User: My target is the chromatin remodeling complex protein RSC6 from Alphaproteobacteria, possibly just one domain of it. Where does my 89-residue minibinder sit on it?

Target sequence: MAQNEGPGAGEENDGLHRPLNLSEELSEVVGDGPMGRADVVSGLWDYIKKNDLQDGQEIKADDKLKAVFGKERFTMFEMNEILSDHLQEAD

Starting binder: SKEDIADKVLSLVLFLLHYANEGFDEETREEAMENIKKAFFKMSISERREFISSLLELLEESEKFSEEAKEAVKKILEYFIKNYVKKLR

Reply: The binder's first helix lies along a largely hydrophobic surface that includes target V41, W45, M76 and M79, with target R18 and R37 toward one end and K49 at the other. Its second helix covers target F77, and its third meets the target loop from D14 to H17. All structures and binding effects here are computed predictions, not measurements. Each mutant is compared with the incumbent, the best design so far.

User: Does K8->N weaken or strengthen predicted binding?

Reply: It weakens it. Both residues at this first-helix position make a backbone hydrogen bond with target N80, but the shorter asparagine no longer rests against target S84. Binder E3 also loses its salt bridge to target R37. Either loss may contribute.

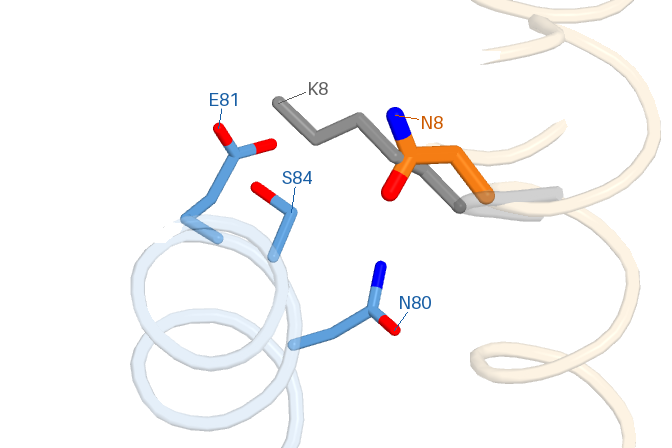
K8->N near target N80, E81 and S84, with the old side chain gray, the new one orange and target residues blue. These views use one predicted model apiece and draw its polar contacts as dashes; the discussion ignores those that don't recur across predictions.

User: Is modelled binding better after E57->Q, or not?

Reply: Better, yes, and this becomes the incumbent. The third-helix glutamate sits close to target D14, another negative charge. Neutral glutamine lies against D14 and keeps the contact with target L16, while binder S54 gains a hydrogen bond to the backbone of target G15. Relief of repulsion is a plausible reason.

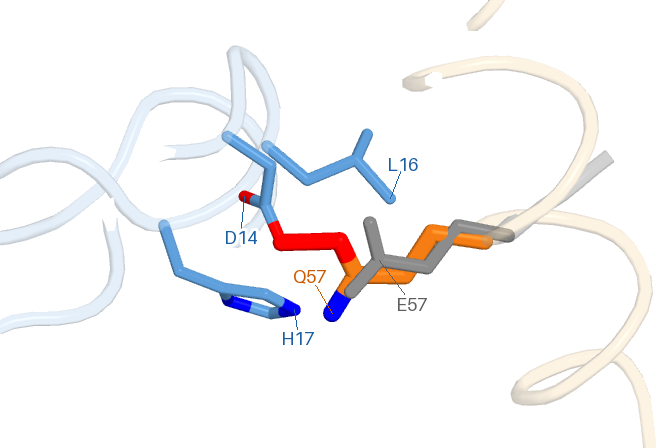
E57->Q beside target D14, L16 and H17.

User: Does the S54->T mutant show enhanced affinity over the incumbent?

Reply: No, predicted affinity is diminished. Threonine, in the third helix, touches target L16, as binder L58 now does, but the hydrogen bond to target G15 disappears. That bond seems worth more than the added packing.

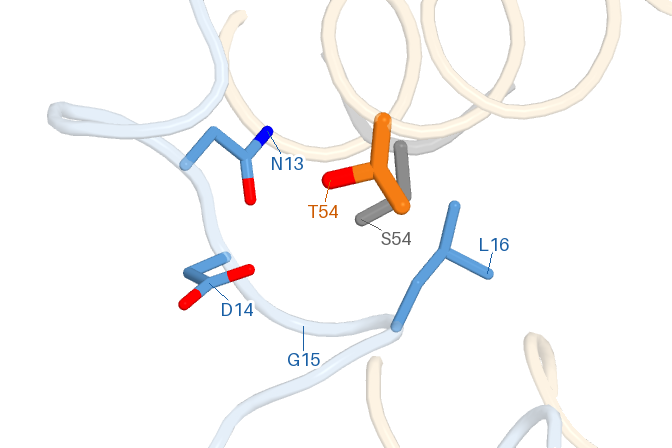
S54->T beside the target loop from N13 to L16.

User: Does the S1->Y mutant lose affinity?

Reply: Yes, it is predicted to. The binder's N-terminal serine only grazes target Q88 and E89, whereas tyrosine leans on E89 and hydrogen-bonds to target R18. Binder D7 is also no longer near the like charge of E89. These changes look favorable, so they don't explain the result.

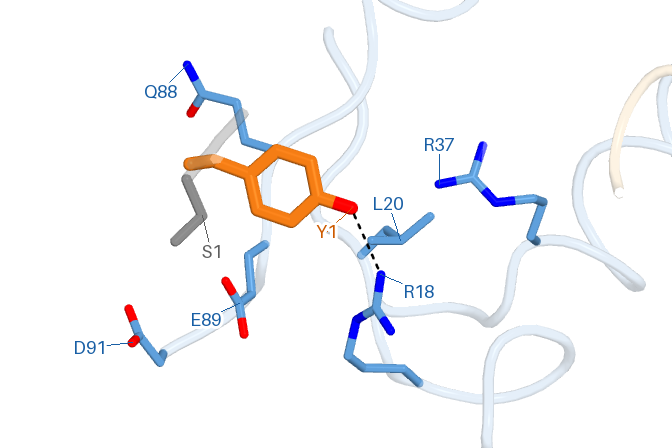
S1->Y with target R18, Q88 and E89.

User: Tell me whether D7->E leaves binding better or worse than the incumbent's.

Reply: Far worse, in the prediction. Both acids bridge from the first helix to target R18 and R37, and both lie near target E89. Glutamate loses the packing against R37, although binder K8 gains contact with target E81. The extra methylene probably fits poorly beside these arginines, even with the charge unchanged.

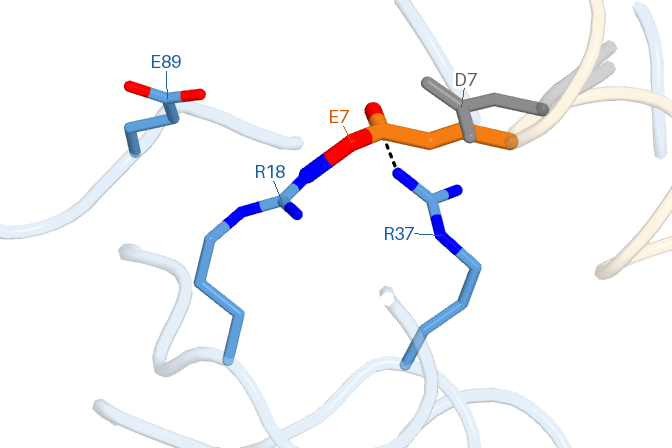
D7->E among target R18, R37 and E89.

User: Does S1->D weaken or strengthen binding?

Reply: It weakens computed binding. Serine's glancing contact with target Q88 and E89 gives way to no lasting contact at all. Repulsion from E89 is conceivable, but the contacts offer little explanation.

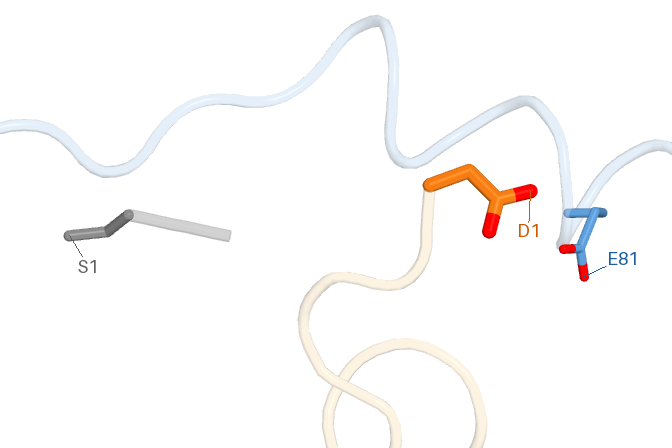
S1->D with target E81, the old binder overlaid on the new pose.

User: Is binding better after E3->R, or not?

Reply: No, it's predicted to be worse. Near the binder's N-terminus, glutamate pairs with target R37 and touches target S84. Arginine instead lies against the positive target R18. Binder L10 loses contact with R37, and binder S54 loses its bond to target G15. The charge reversal probably unsettles this end of the interface.

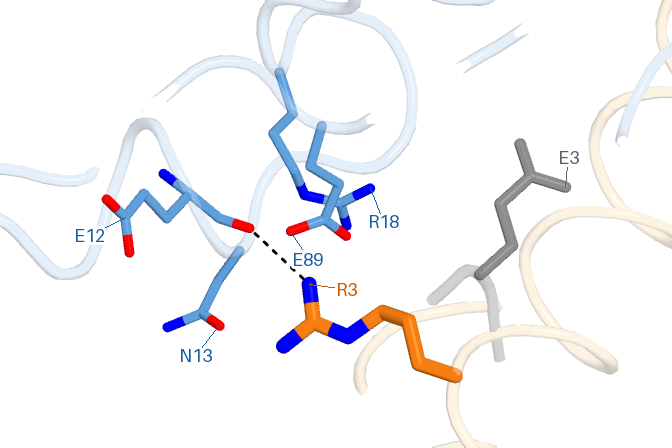
E3->R near target R18 and E89, the old binder overlaid on the new pose.

User: Does the mutant with L12->F, F15->R and L16->I show enhanced affinity?

Reply: No, predicted affinity is greatly diminished, and no reliable bound arrangement emerges. In the incumbent's first helix, L12 contacts target F77 and N80, L16 skims target M76, and F15 nestles among target V41, L44, M76, M79, N80 and L83. Burying arginine in that greasy pocket is a likely problem, but its effect isn't isolated.

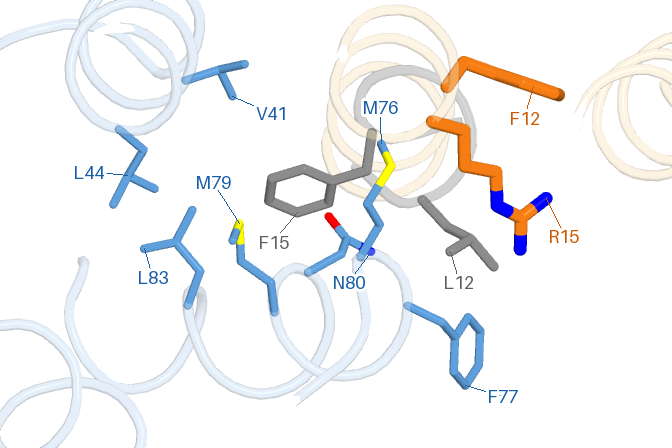
F15->R and L12->F with target V41, M76, F77, M79 and N80.

User: Does the mutant with K8->N, E22->Q and E61->M lose affinity?

Reply: Yes, the predicted loss is large. Binder N8 keeps the backbone bond with target N80. Q22, in the first helix, stays against target W45 but cannot form the salt bridge to target K49. M61, in the third, gives up the hydrogen bond to target H17, and binder Q57 leaves target L16. The lost polar pairings may add to the cost K8->N shows alone.

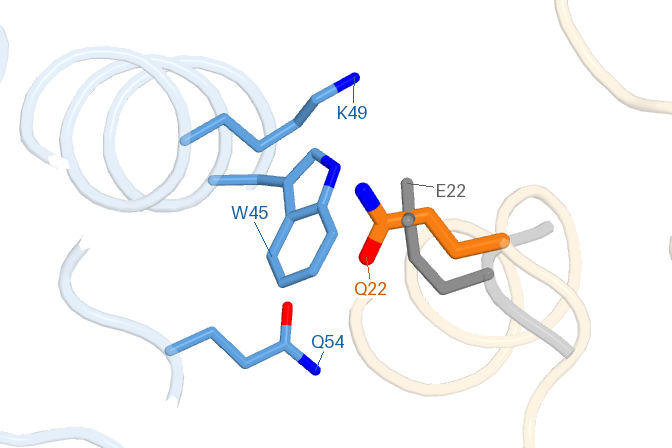
E22->Q near target W45, K49 and Q54.

User: Tell me whether S1->A, K8->R and E61->K together leave binding better or worse.

Reply: Much worse, as modelled. Binder R8 keeps the bond with target N80 and reaches target S84, and binder Y19 gains a bond to the backbone of target G56. However, neither A1 nor K61 holds on to the target. The binder loses its links from position 61 to target H17, S54 to target G15 and Q57 to target L16, suggesting a looser grip on that loop.

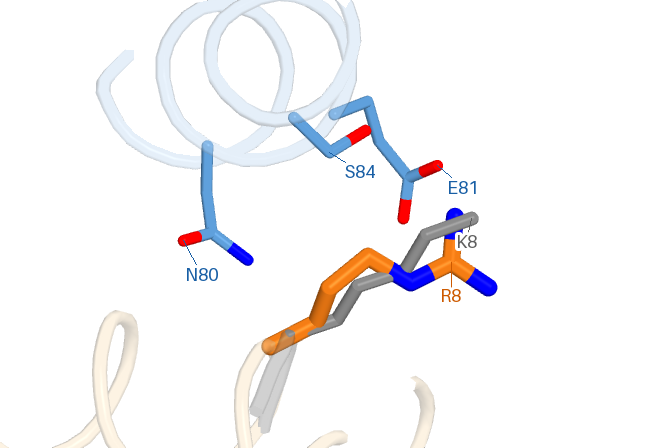
K8->R near target N80, E81 and S84.

User: Does S54->D weaken or strengthen binding?

Reply: It strengthens predicted binding and joins E57->Q in the incumbent. Aspartate keeps the hydrogen bond to the backbone of target G15, and binder L58 settles against target L16. Threonine brings that same L58 contact but sacrifices the bond. Having both apparently outweighs placing a negative charge near target D14.

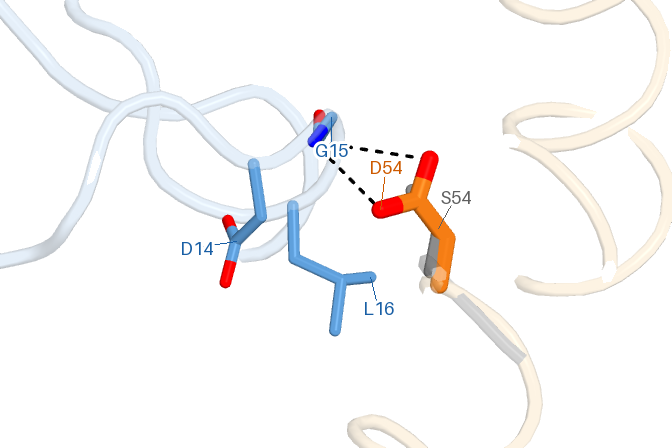
S54->D beside target D14, G15 and L16.

User: Is binding better after K8->Y, L14->Y and L16->F, or not?

Reply: No, it's predicted to be far worse, and the binder cannot be placed with confidence. In the incumbent, K8 contacts target N80 and S84, L16 brushes target M76, and L14 fits against target L16, R37, A38 and V41. Tyrosine may be too bulky at 14, though any of these first-helix aromatics could contribute.

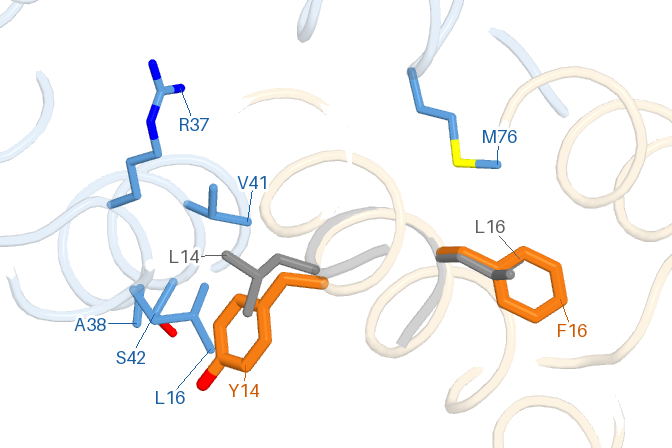
L14->Y and L16->F with target L16, R37, A38, V41 and M76.

User: Does the mutant with F24->H, N35->E and L58->A show enhanced affinity?

Reply: No, predicted affinity is comparable, so the incumbent stays. Before and after, binder loop position 24 has no stable partner, second-helix position 35 hardly reaches target F77, and third-helix position 58 touches target L16. The similar contacts fit the similar outcome.

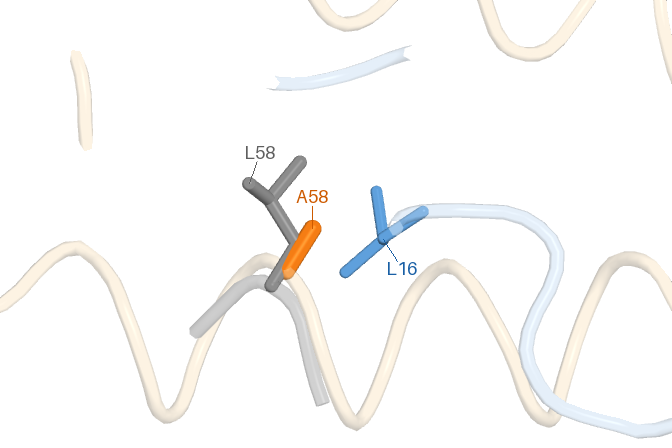
L58->A beside target L16.

User: Does the F15->I mutant lose affinity?

Reply: No, computed affinity is preserved, though the incumbent keeps its place. Isoleucine retains target M76, M79 and N80, gives up V41, L44 and L83, and picks up W45. The pocket appears to accept a smaller hydrophobic side chain with no ring.

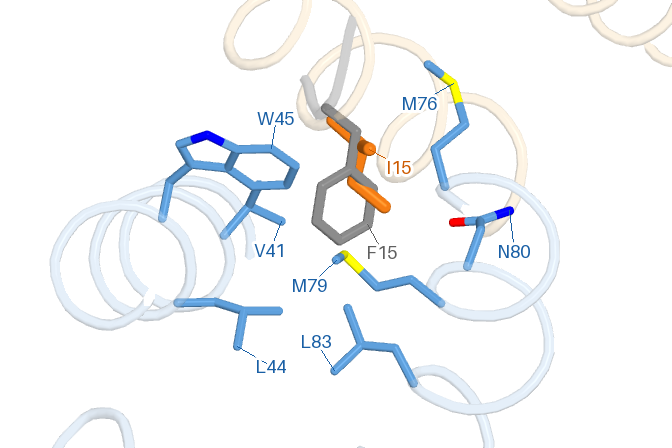
F15->I among target V41, W45, M76, M79 and N80.

User: Tell me whether F15->L, L16->Y and Y19->A together leave binding better or worse.

Reply: Better, by prediction, and all three enter the incumbent. Binder L15 keeps target V41, M79 and N80, trading L44, M76 and L83 for W45. Binder Y16, like the leucine before it, only skims target M76. Further along the first helix, A19 keeps M76 but vacates W45. Binder F24 now rests on target W45 and Q54, and binder E22 gains a backbone hydrogen bond with Q54. Removing the bulky Y19 may let the binder's loop close in, but no mutation can be credited alone.

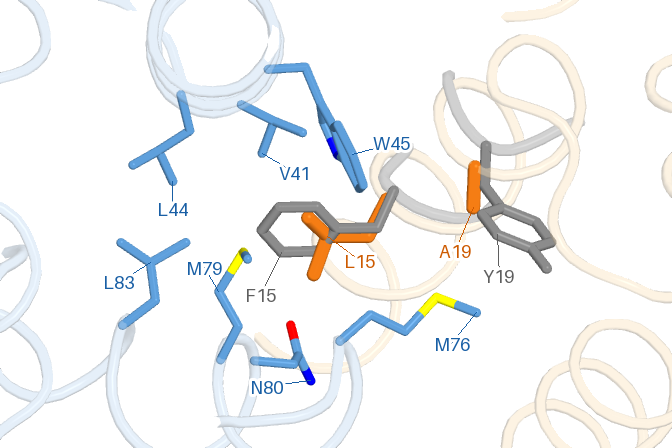
F15->L and Y19->A among target V41, W45, M76 and M79.

User: Do D7->Y, E22->N and E31->D weaken or strengthen binding?

Reply: They sharply weaken predicted binding. Binder Y7 touches target G15, R18 and R37, but a hydrogen bond replaces the salt bridge to R18. Binder N22 keeps its neighbors but loses the salt bridge to target K49, while D31, in the second helix, stays on target F77. Binder S1, E3 and K8 also shed packing contacts. Losing charge pairs at both ends of the first helix is a likely cause.

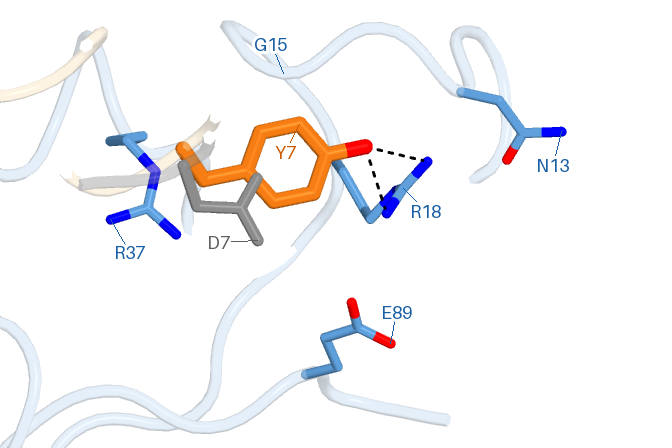
D7->Y near target G15, R18, R37 and E89.

User: Is binding better after K8->N, G23->Y and E61->P, or not?

Reply: No, it's expected to be far worse. Binder N8 trades contact with target S84 for further hydrogen bonding to target N80. In the binder's loop, glycine scarcely meets target Q57, whereas Y23 lies on target W45 and Q54, and nearby binder residues gain contacts too. P61, however, loses target H17, and proline may distort the third helix. The losses presumably outweigh the gains.

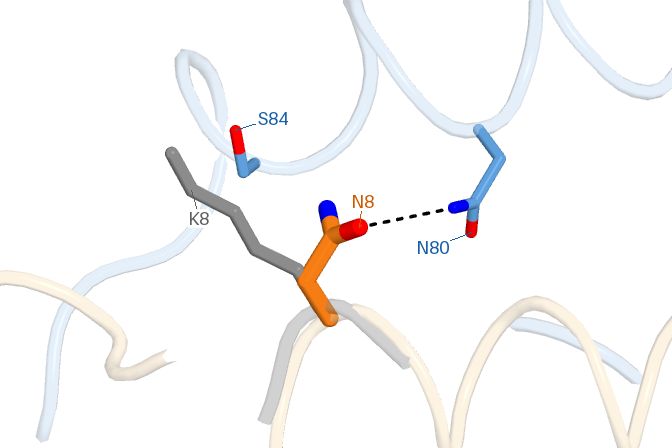
K8->N beside target N80 and S84.

User: Which design comes out best, and what does this target want?

Reply: The best carries F15->L, L16->Y, Y19->A, S54->D and E57->Q. It is predicted to bind far better than the start, with a confidently modelled interface.

Final binder: SKEDIADKVLSLVLLYLHAANEGFDEETREEAMENIKKAFFKMSISERREFISDLLQLLEESEKFSEEAKEAVKKILEYFIKNYVKKLR

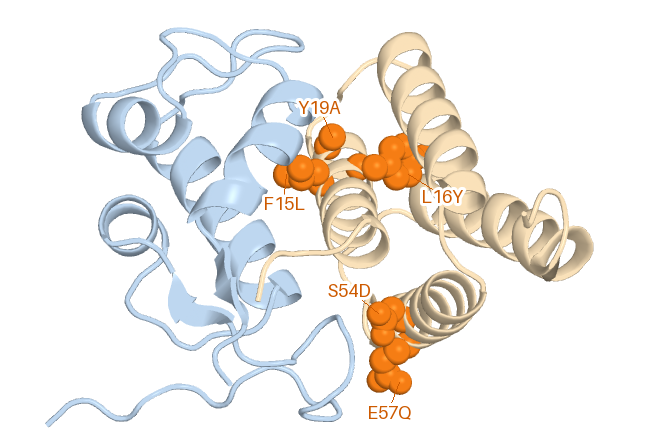
The final complex, with the target pale blue, the binder pale orange and side chains that differ from the start as orange spheres.

The predictions favor a hydrophobic center on the binder's first helix, with L10, L12, L14 and L15 covering target L16, V41, F77 and M79. Binder position 15 accepts phenylalanine, isoleucine or leucine. Alanine at 19 does well alongside L15 and Y16, with binder F24 covering target W45.

Around that center, they favor acids facing the target's basic residues: binder E3 with R37, D7 with R18, and E22 with K49. Along the target's D14 to H17 loop, they favor hydrogen-bonding side chains at binder 54 and 61, here aspartate and glutamate, with neutral glutamine at 57.

They disfavor lengthening binder D7, reversing the charge at 3, asparagine at 8, threonine at 54, and tyrosine or aspartate at 1. Arginine at 15, tyrosine at 14 and replacing E22 or E61 also look risky, though that evidence comes only from combined mutations.